The binder covers a patch of ribonuclease P protein component 4, from a Thermoproteota archaeon, where an arginine-bearing strand lies beside loops and helices that mix charged and hydrophobic side chains. Every structure and binding outcome described here is a computed prediction about the interface, with no experiment behind it.

The target sequence: MRRRRFKERKLRAKRIARERIRILLDMADKVSKEDISLAERYGELAKKISIRCRVPIPAEWKWRFCKSCKTLLFPGITAIIRTRSENYPHMTIRCLRCGTVNRRPYAKEKRKLREGLKR

The starting design, a 93-residue minibinder: MKYYTVPFEFSNGERIEFEIAKDAKRIFILNDKDYLKIYADGEEVYKSRDGVKVSSNDVINLMMAIGEILGPENNYEIEPFASEEDLEEALRQ

At the start, the binder's sixth strand pairs with the target strand around T83, and its first helix rests against target W63, P75 and M91. Binder loops reach target K33 and S85. Each step mutates the best design so far and is compared with it.

## Step 1: N57→F

N57→F, in the binder's first helix, is predicted to impair binding. The asparagine hydrogen-bonds to target R64, whereas the phenylalanine lies against target E60. Binder Y76 also loses contact with target R84 and its hydrogen bond to Y106, so the cost may extend beyond the mutated site.

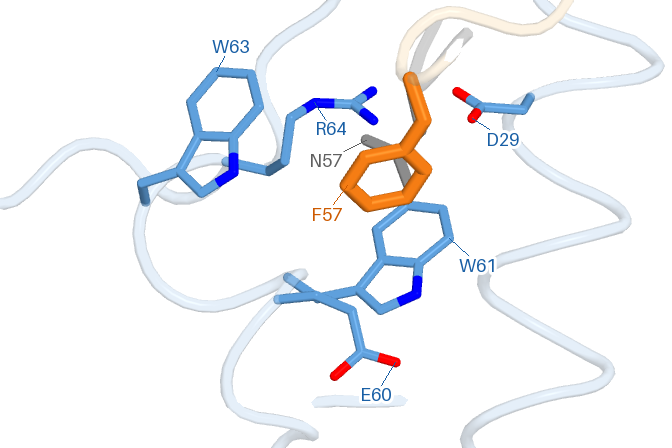
N57→F, with the old side chain in gray, the new one in orange and target residues, including E60 and R64, in blue. Dashes in these pictures mark polar contacts in a single prediction; the discussion ignores those that don't recur across predictions.

## Step 2: K33→W, E77→M and E79→W

With K33→W in a binder loop and E77→M and E79→W in the sixth strand, predicted affinity falls. Both new strand residues still touch target R82, but neither can keep a glutamate's salt bridge to it. Binder residues 31 to 33 also lose their hold on target K33. Either loss could matter.

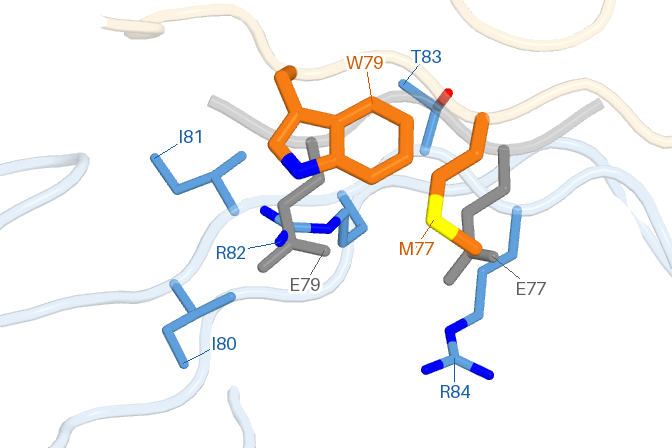
E77→M and E79→W beside target residues I80 to R84.

## Step 3: E77→R

Reversing one strand charge with E77→R is computed to be unfavorable. The glutamate's salt bridge with target R82 gives way to two positive charges close together, which probably repel.

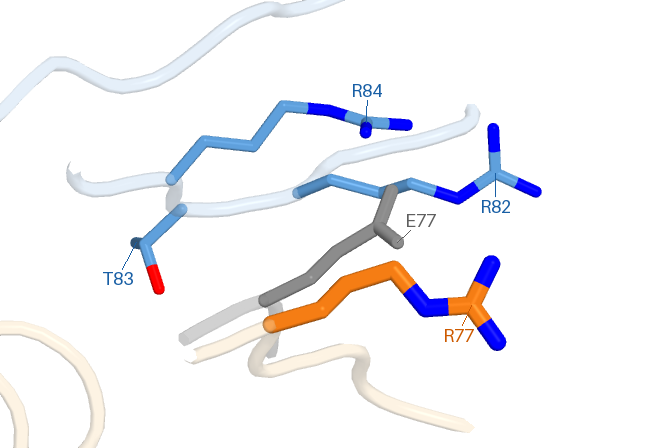
E77→R with target R82, T83 and R84.

## Step 4: N57→E, E77→D and E79→Q

Combining N57→E in the helix with E77→D and E79→Q in the strand is predicted to diminish binding sharply. The original side chains bond to target R64 and R82, and the mutant cannot be placed reliably. Shortening one acid and neutralizing the other may weaken the pairing with R82, but the three effects cannot be separated.

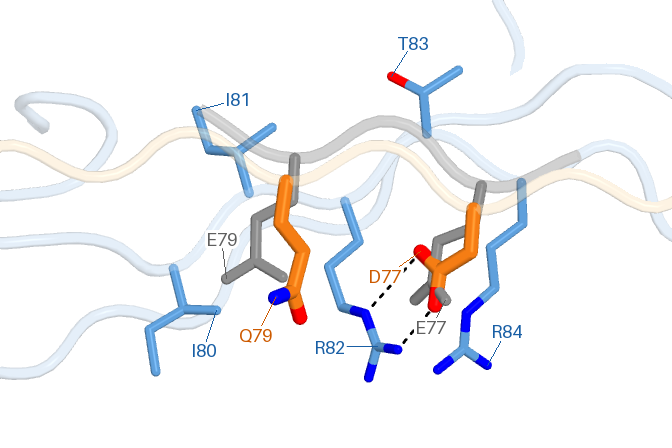
E77→D and E79→Q along the target strand around R82.

## Step 5: E79→P

The strand mutant E79→P is expected to be a weaker binder. The salt bridge to target R82 disappears, proline finds no lasting contact, and the binder shifts on the target. Proline also lacks a backbone NH and may distort the strand.

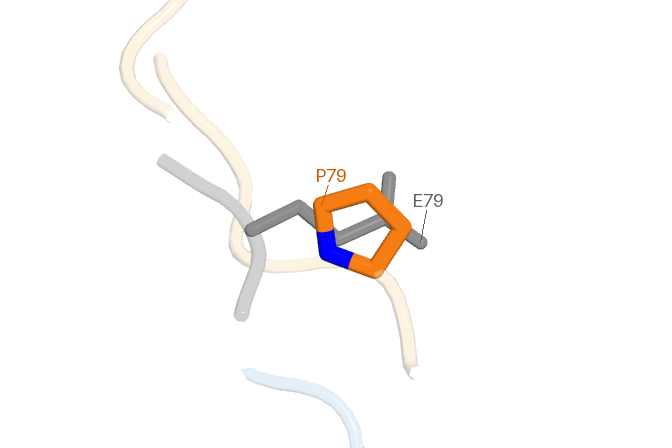
E79→P, with the old binder superimposed on the new pose.

## Step 6: I60→Y

I60→Y, in the helix, is predicted to impair binding. Isoleucine nestles against target W63, P75 and M91, while tyrosine keeps W63 and M91 but loses P75. This hydrophobic patch seems to suit the compact, branched side chain better than a long ring with a polar tip.

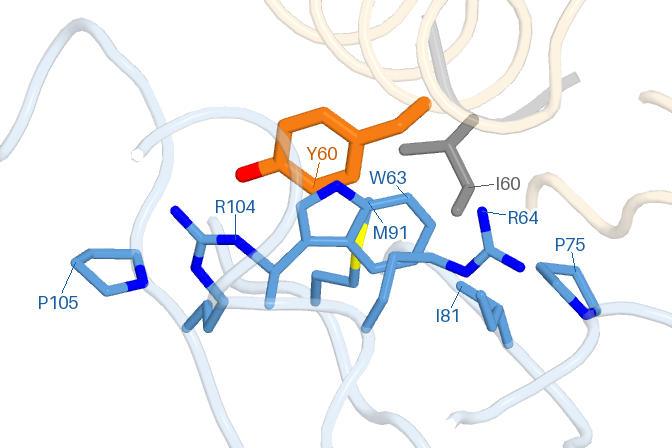
I60→Y among target residues including W63, P75 and M91.

## Step 7: V54→A

Predicted affinity drops with the loop mutation V54→A. The valine's backbone hydrogen-bonds to target K33, which alanine only grazes. Since both residues offer the same backbone atoms, the larger side chain may help hold the loop in position.

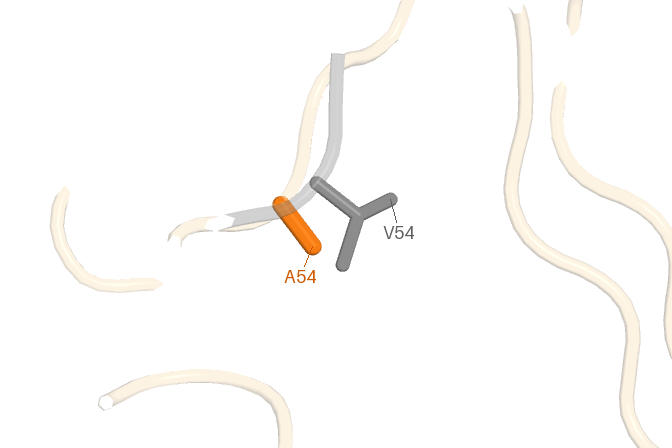
V54→A in the binder.

## Step 8: F81→Y

F81→Y, in the sixth strand, is computed to be strongly unfavorable. The phenylalanine only brushes target G76, yet adding a hydroxyl leaves the binder without a dependable placement. The contacts do not explain so large an effect.

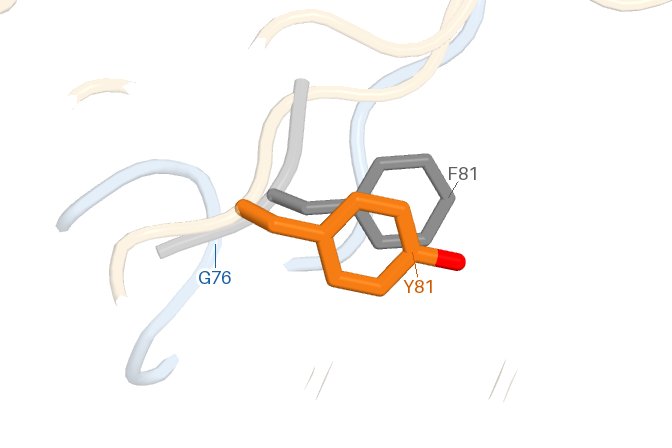
F81→Y near target G76.

## Step 9: S56→V, G67→Y and I78→H

Together, S56→V and G67→Y in the helix and I78→H in the strand lower predicted affinity. Beforehand, binder S56 contacts target D29 and P75, G67 skims target Y106, and I78 pairs its backbone with target T83. Added bulk could crowd these sites, though the mutant's position is too uncertain to tell.

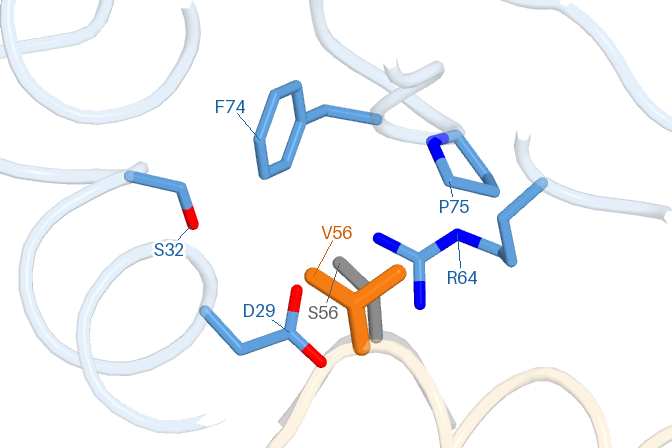
S56→V with target residues including D29, R64 and P75.

## Step 10: D32→A

D32→A, in a binder loop, is predicted to improve binding. The backbone hydrogen bond to target K33 survives, while the binder's own K33 moves from target K33 to E34, a better charge match. That rearrangement may outweigh contacts lost with target Y106 and K110. The mutation is carried forward.

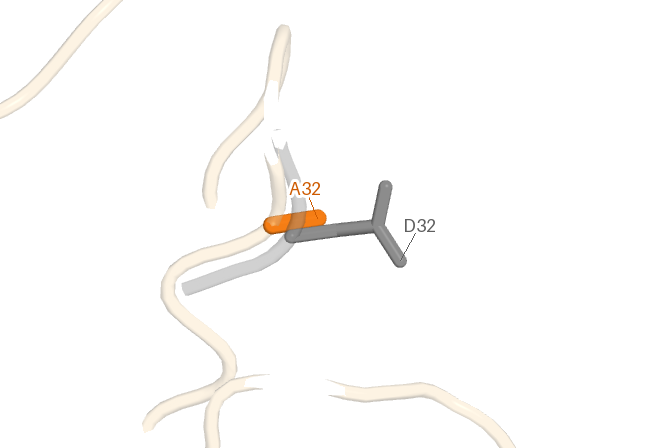
D32→A in the binder.

## Step 11: E68→K, N75→D and I78→V

E68→K in the helix, N75→D in a loop and I78→V in the strand are expected to make a weaker binder. The lysine gains a contact with target E109, and valine preserves the backbone pairing with target T83. The aspartate, however, loses the asparagine's backbone hydrogen bond to target S85, one possible cause.

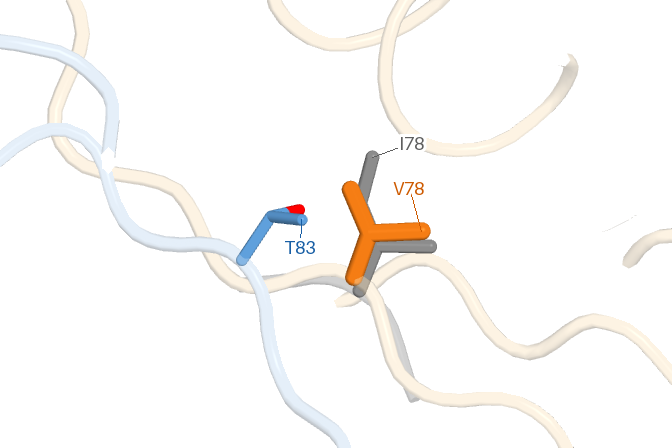
I78→V beside target T83.

## Step 12: S83→F

Predicted affinity rises with the loop mutation S83→F. Serine has no stable partner, but phenylalanine reaches target I77 and K33, probably covering the isoleucine and the lysine's hydrocarbon stem. Binder N31 and A82 also gain contacts with target K33. S83→F joins D32→A in the best design so far.

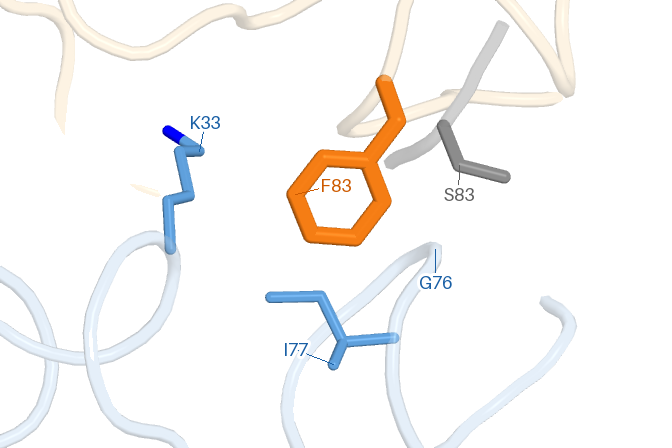
S83→F with target K33, G76 and I77.

## Step 13: F8→E

F8→E, in the binder's first strand, leaves predicted binding about the same. Phenylalanine makes no persistent target contact and glutamate scarcely reaches target R111, consistent with a peripheral position. The mutation is not kept.

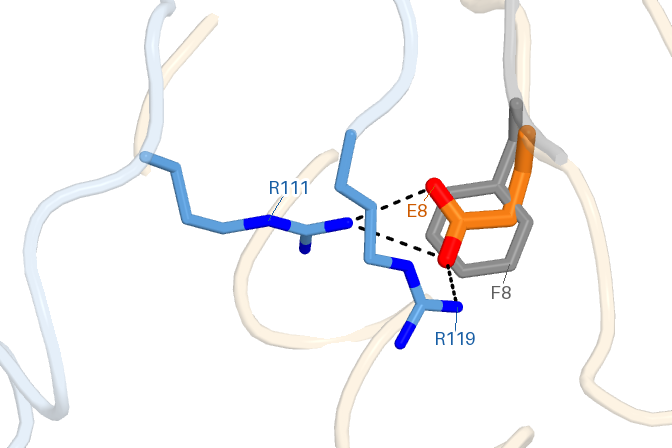
F8→E with target R111 and R119.

## Step 14: K33→L

K33→L, in a binder loop, is computed to be roughly neutral. Leucine still leans on target E34 but gives up the salt bridge that lysine makes there. That bridge apparently adds little, as is common when water competes for the charges. The lysine stays.

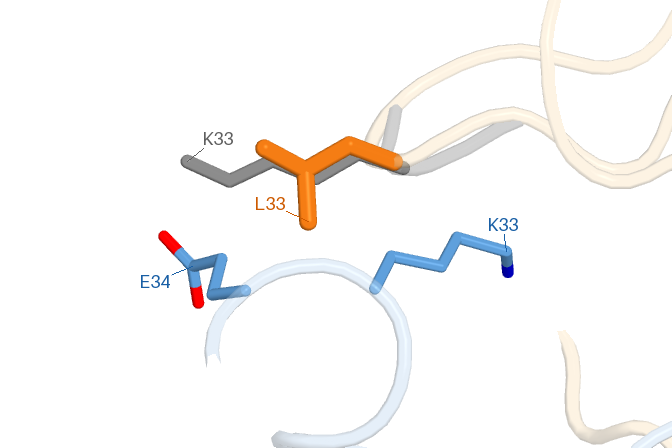
Binder K33→L beside target K33 and E34.

## Step 15: N57→F, Y76→W and P80→F

N57→F in the helix, Y76→W in a loop and P80→F in the strand are together predicted to boost binding. Binder N57 by now makes only glancing contacts, whereas F57 settles against target W61, W63 and R64. Binder W76 keeps the backbone bonds to target S85 and adds contact with T83.

Binder F80 trades proline's packing on target I81 for a backbone hydrogen bond to it, plausibly through the NH that proline lacks, and also touches target P75. All three mutations are kept, and none can take sole credit. N57→F alone is computed to be unfavorable in step 1, so either its surroundings matter or its companions offset its cost.

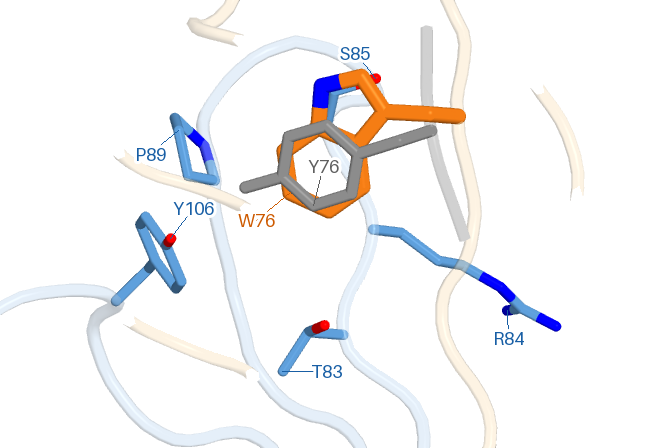
Y76→W with target residues including T83, R84 and S85.

## Step 16: I60→R, G67→K and F80→R

With I60→R and G67→K in the helix and F80→R in the strand, predicted affinity falls steeply, and no trustworthy pose emerges. Binder I60 and F80 otherwise cover target W63, P75, I81 and M91, while G67 sits near target Y106. Positive charges probably fit poorly on this nonpolar surface of an already basic protein.

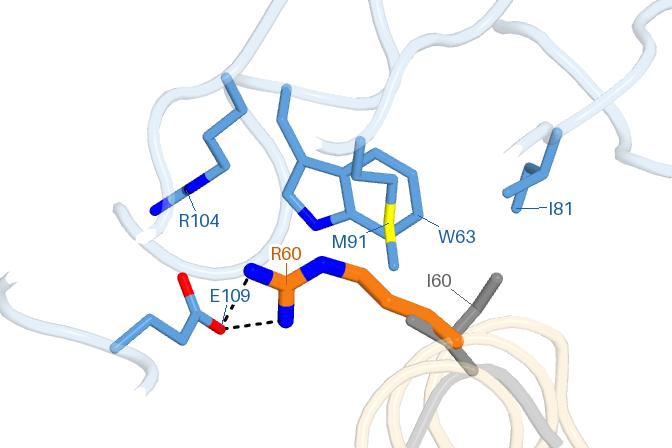
I60→R among target residues including W63, I81 and M91.

## Step 17: P72→Q

The loop mutation P72→Q leaves predicted affinity essentially unchanged. Glutamine retains the contact with target P89 and adds a hydrogen bond to the backbone of target N87, perhaps merely replacing a bond to water. Proline is retained.

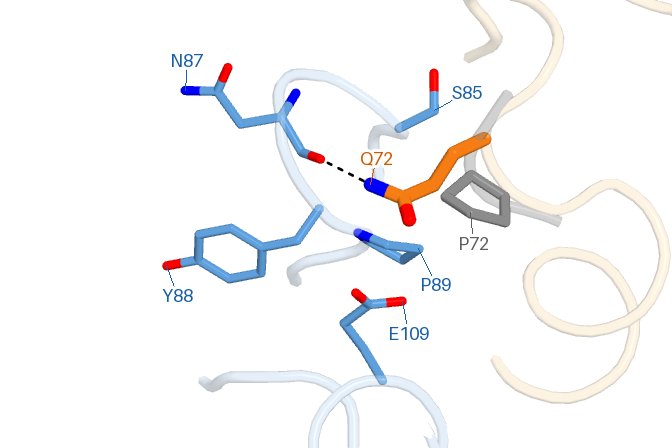
P72→Q near target N87, Y88 and P89.

## Step 18: M63→L, I78→V and E79→A

M63→L in the helix, with I78→V and E79→A in the strand, is predicted to diminish binding. Methionine spans target I81, R82 and T83, while leucine reaches only T83. Valine keeps the backbone pairing, but alanine forfeits the salt bridge to target R82. The looser grip around that arginine is a likely cause.

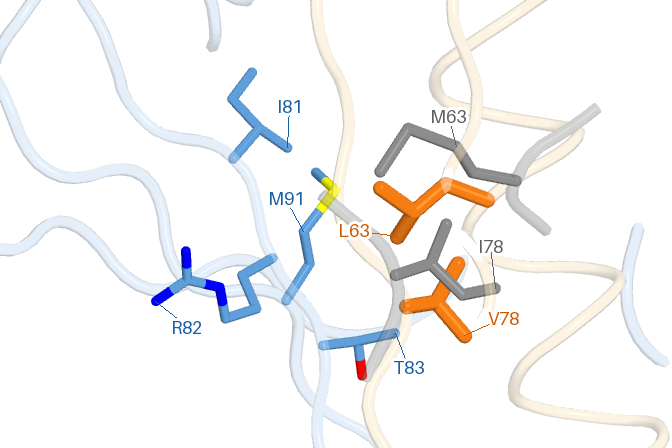
M63→L and I78→V with target I81, R82, T83 and M91.

## The final design

The best design overall comes from step 15 and carries D32→A, N57→F, Y76→W, P80→F and S83→F. It is expected to be a much stronger binder than the starting design, and its interface is modelled with confidence.

Its sequence: MKYYTVPFEFSNGERIEFEIAKDAKRIFILNAKDYLKIYADGEEVYKSRDGVKVSSFDVINLMMAIGEILGPENNWEIEFFAFEEDLEEALRQ

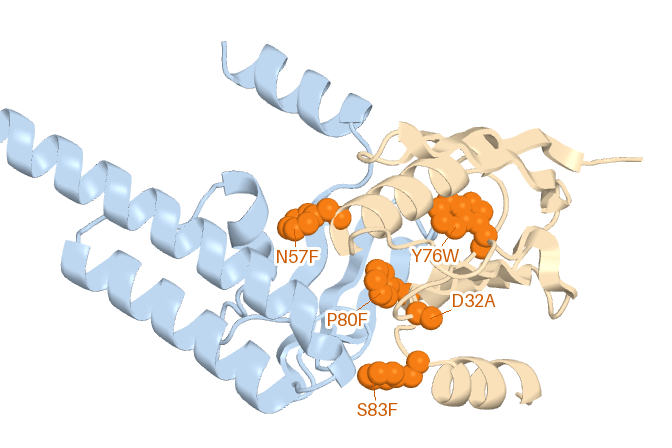
The final complex, with the target in pale blue, the binder in pale orange and side chains that differ from the start as orange spheres.

## What this target wants

The predictions favor a binder that pairs its backbone with the target strand and adjoining loop, joining binder positions 76, 78 and 80 to target S85, T83 and I81. Glutamates at binder 77 and 79 complement target R82 and R84.

They also favor hydrophobic cover beside that strand: isoleucine at binder 60 against target W63 and M91, methionine at 63 across the strand, and phenylalanine at 83 against target I77 and K33. Aromatic residues at binder 57, 76 and 80 are supported as a group. Near target K33, the preferred binder loops have alanine at 32 and valine at 54, while positions 8, 33 and 72 each tolerate the single replacement tried.

The predictions argue against removing or reversing the charges facing target R82, putting proline at binder 79 or tyrosine at 60 or 81, and bringing positive side chains onto the hydrophobic patch.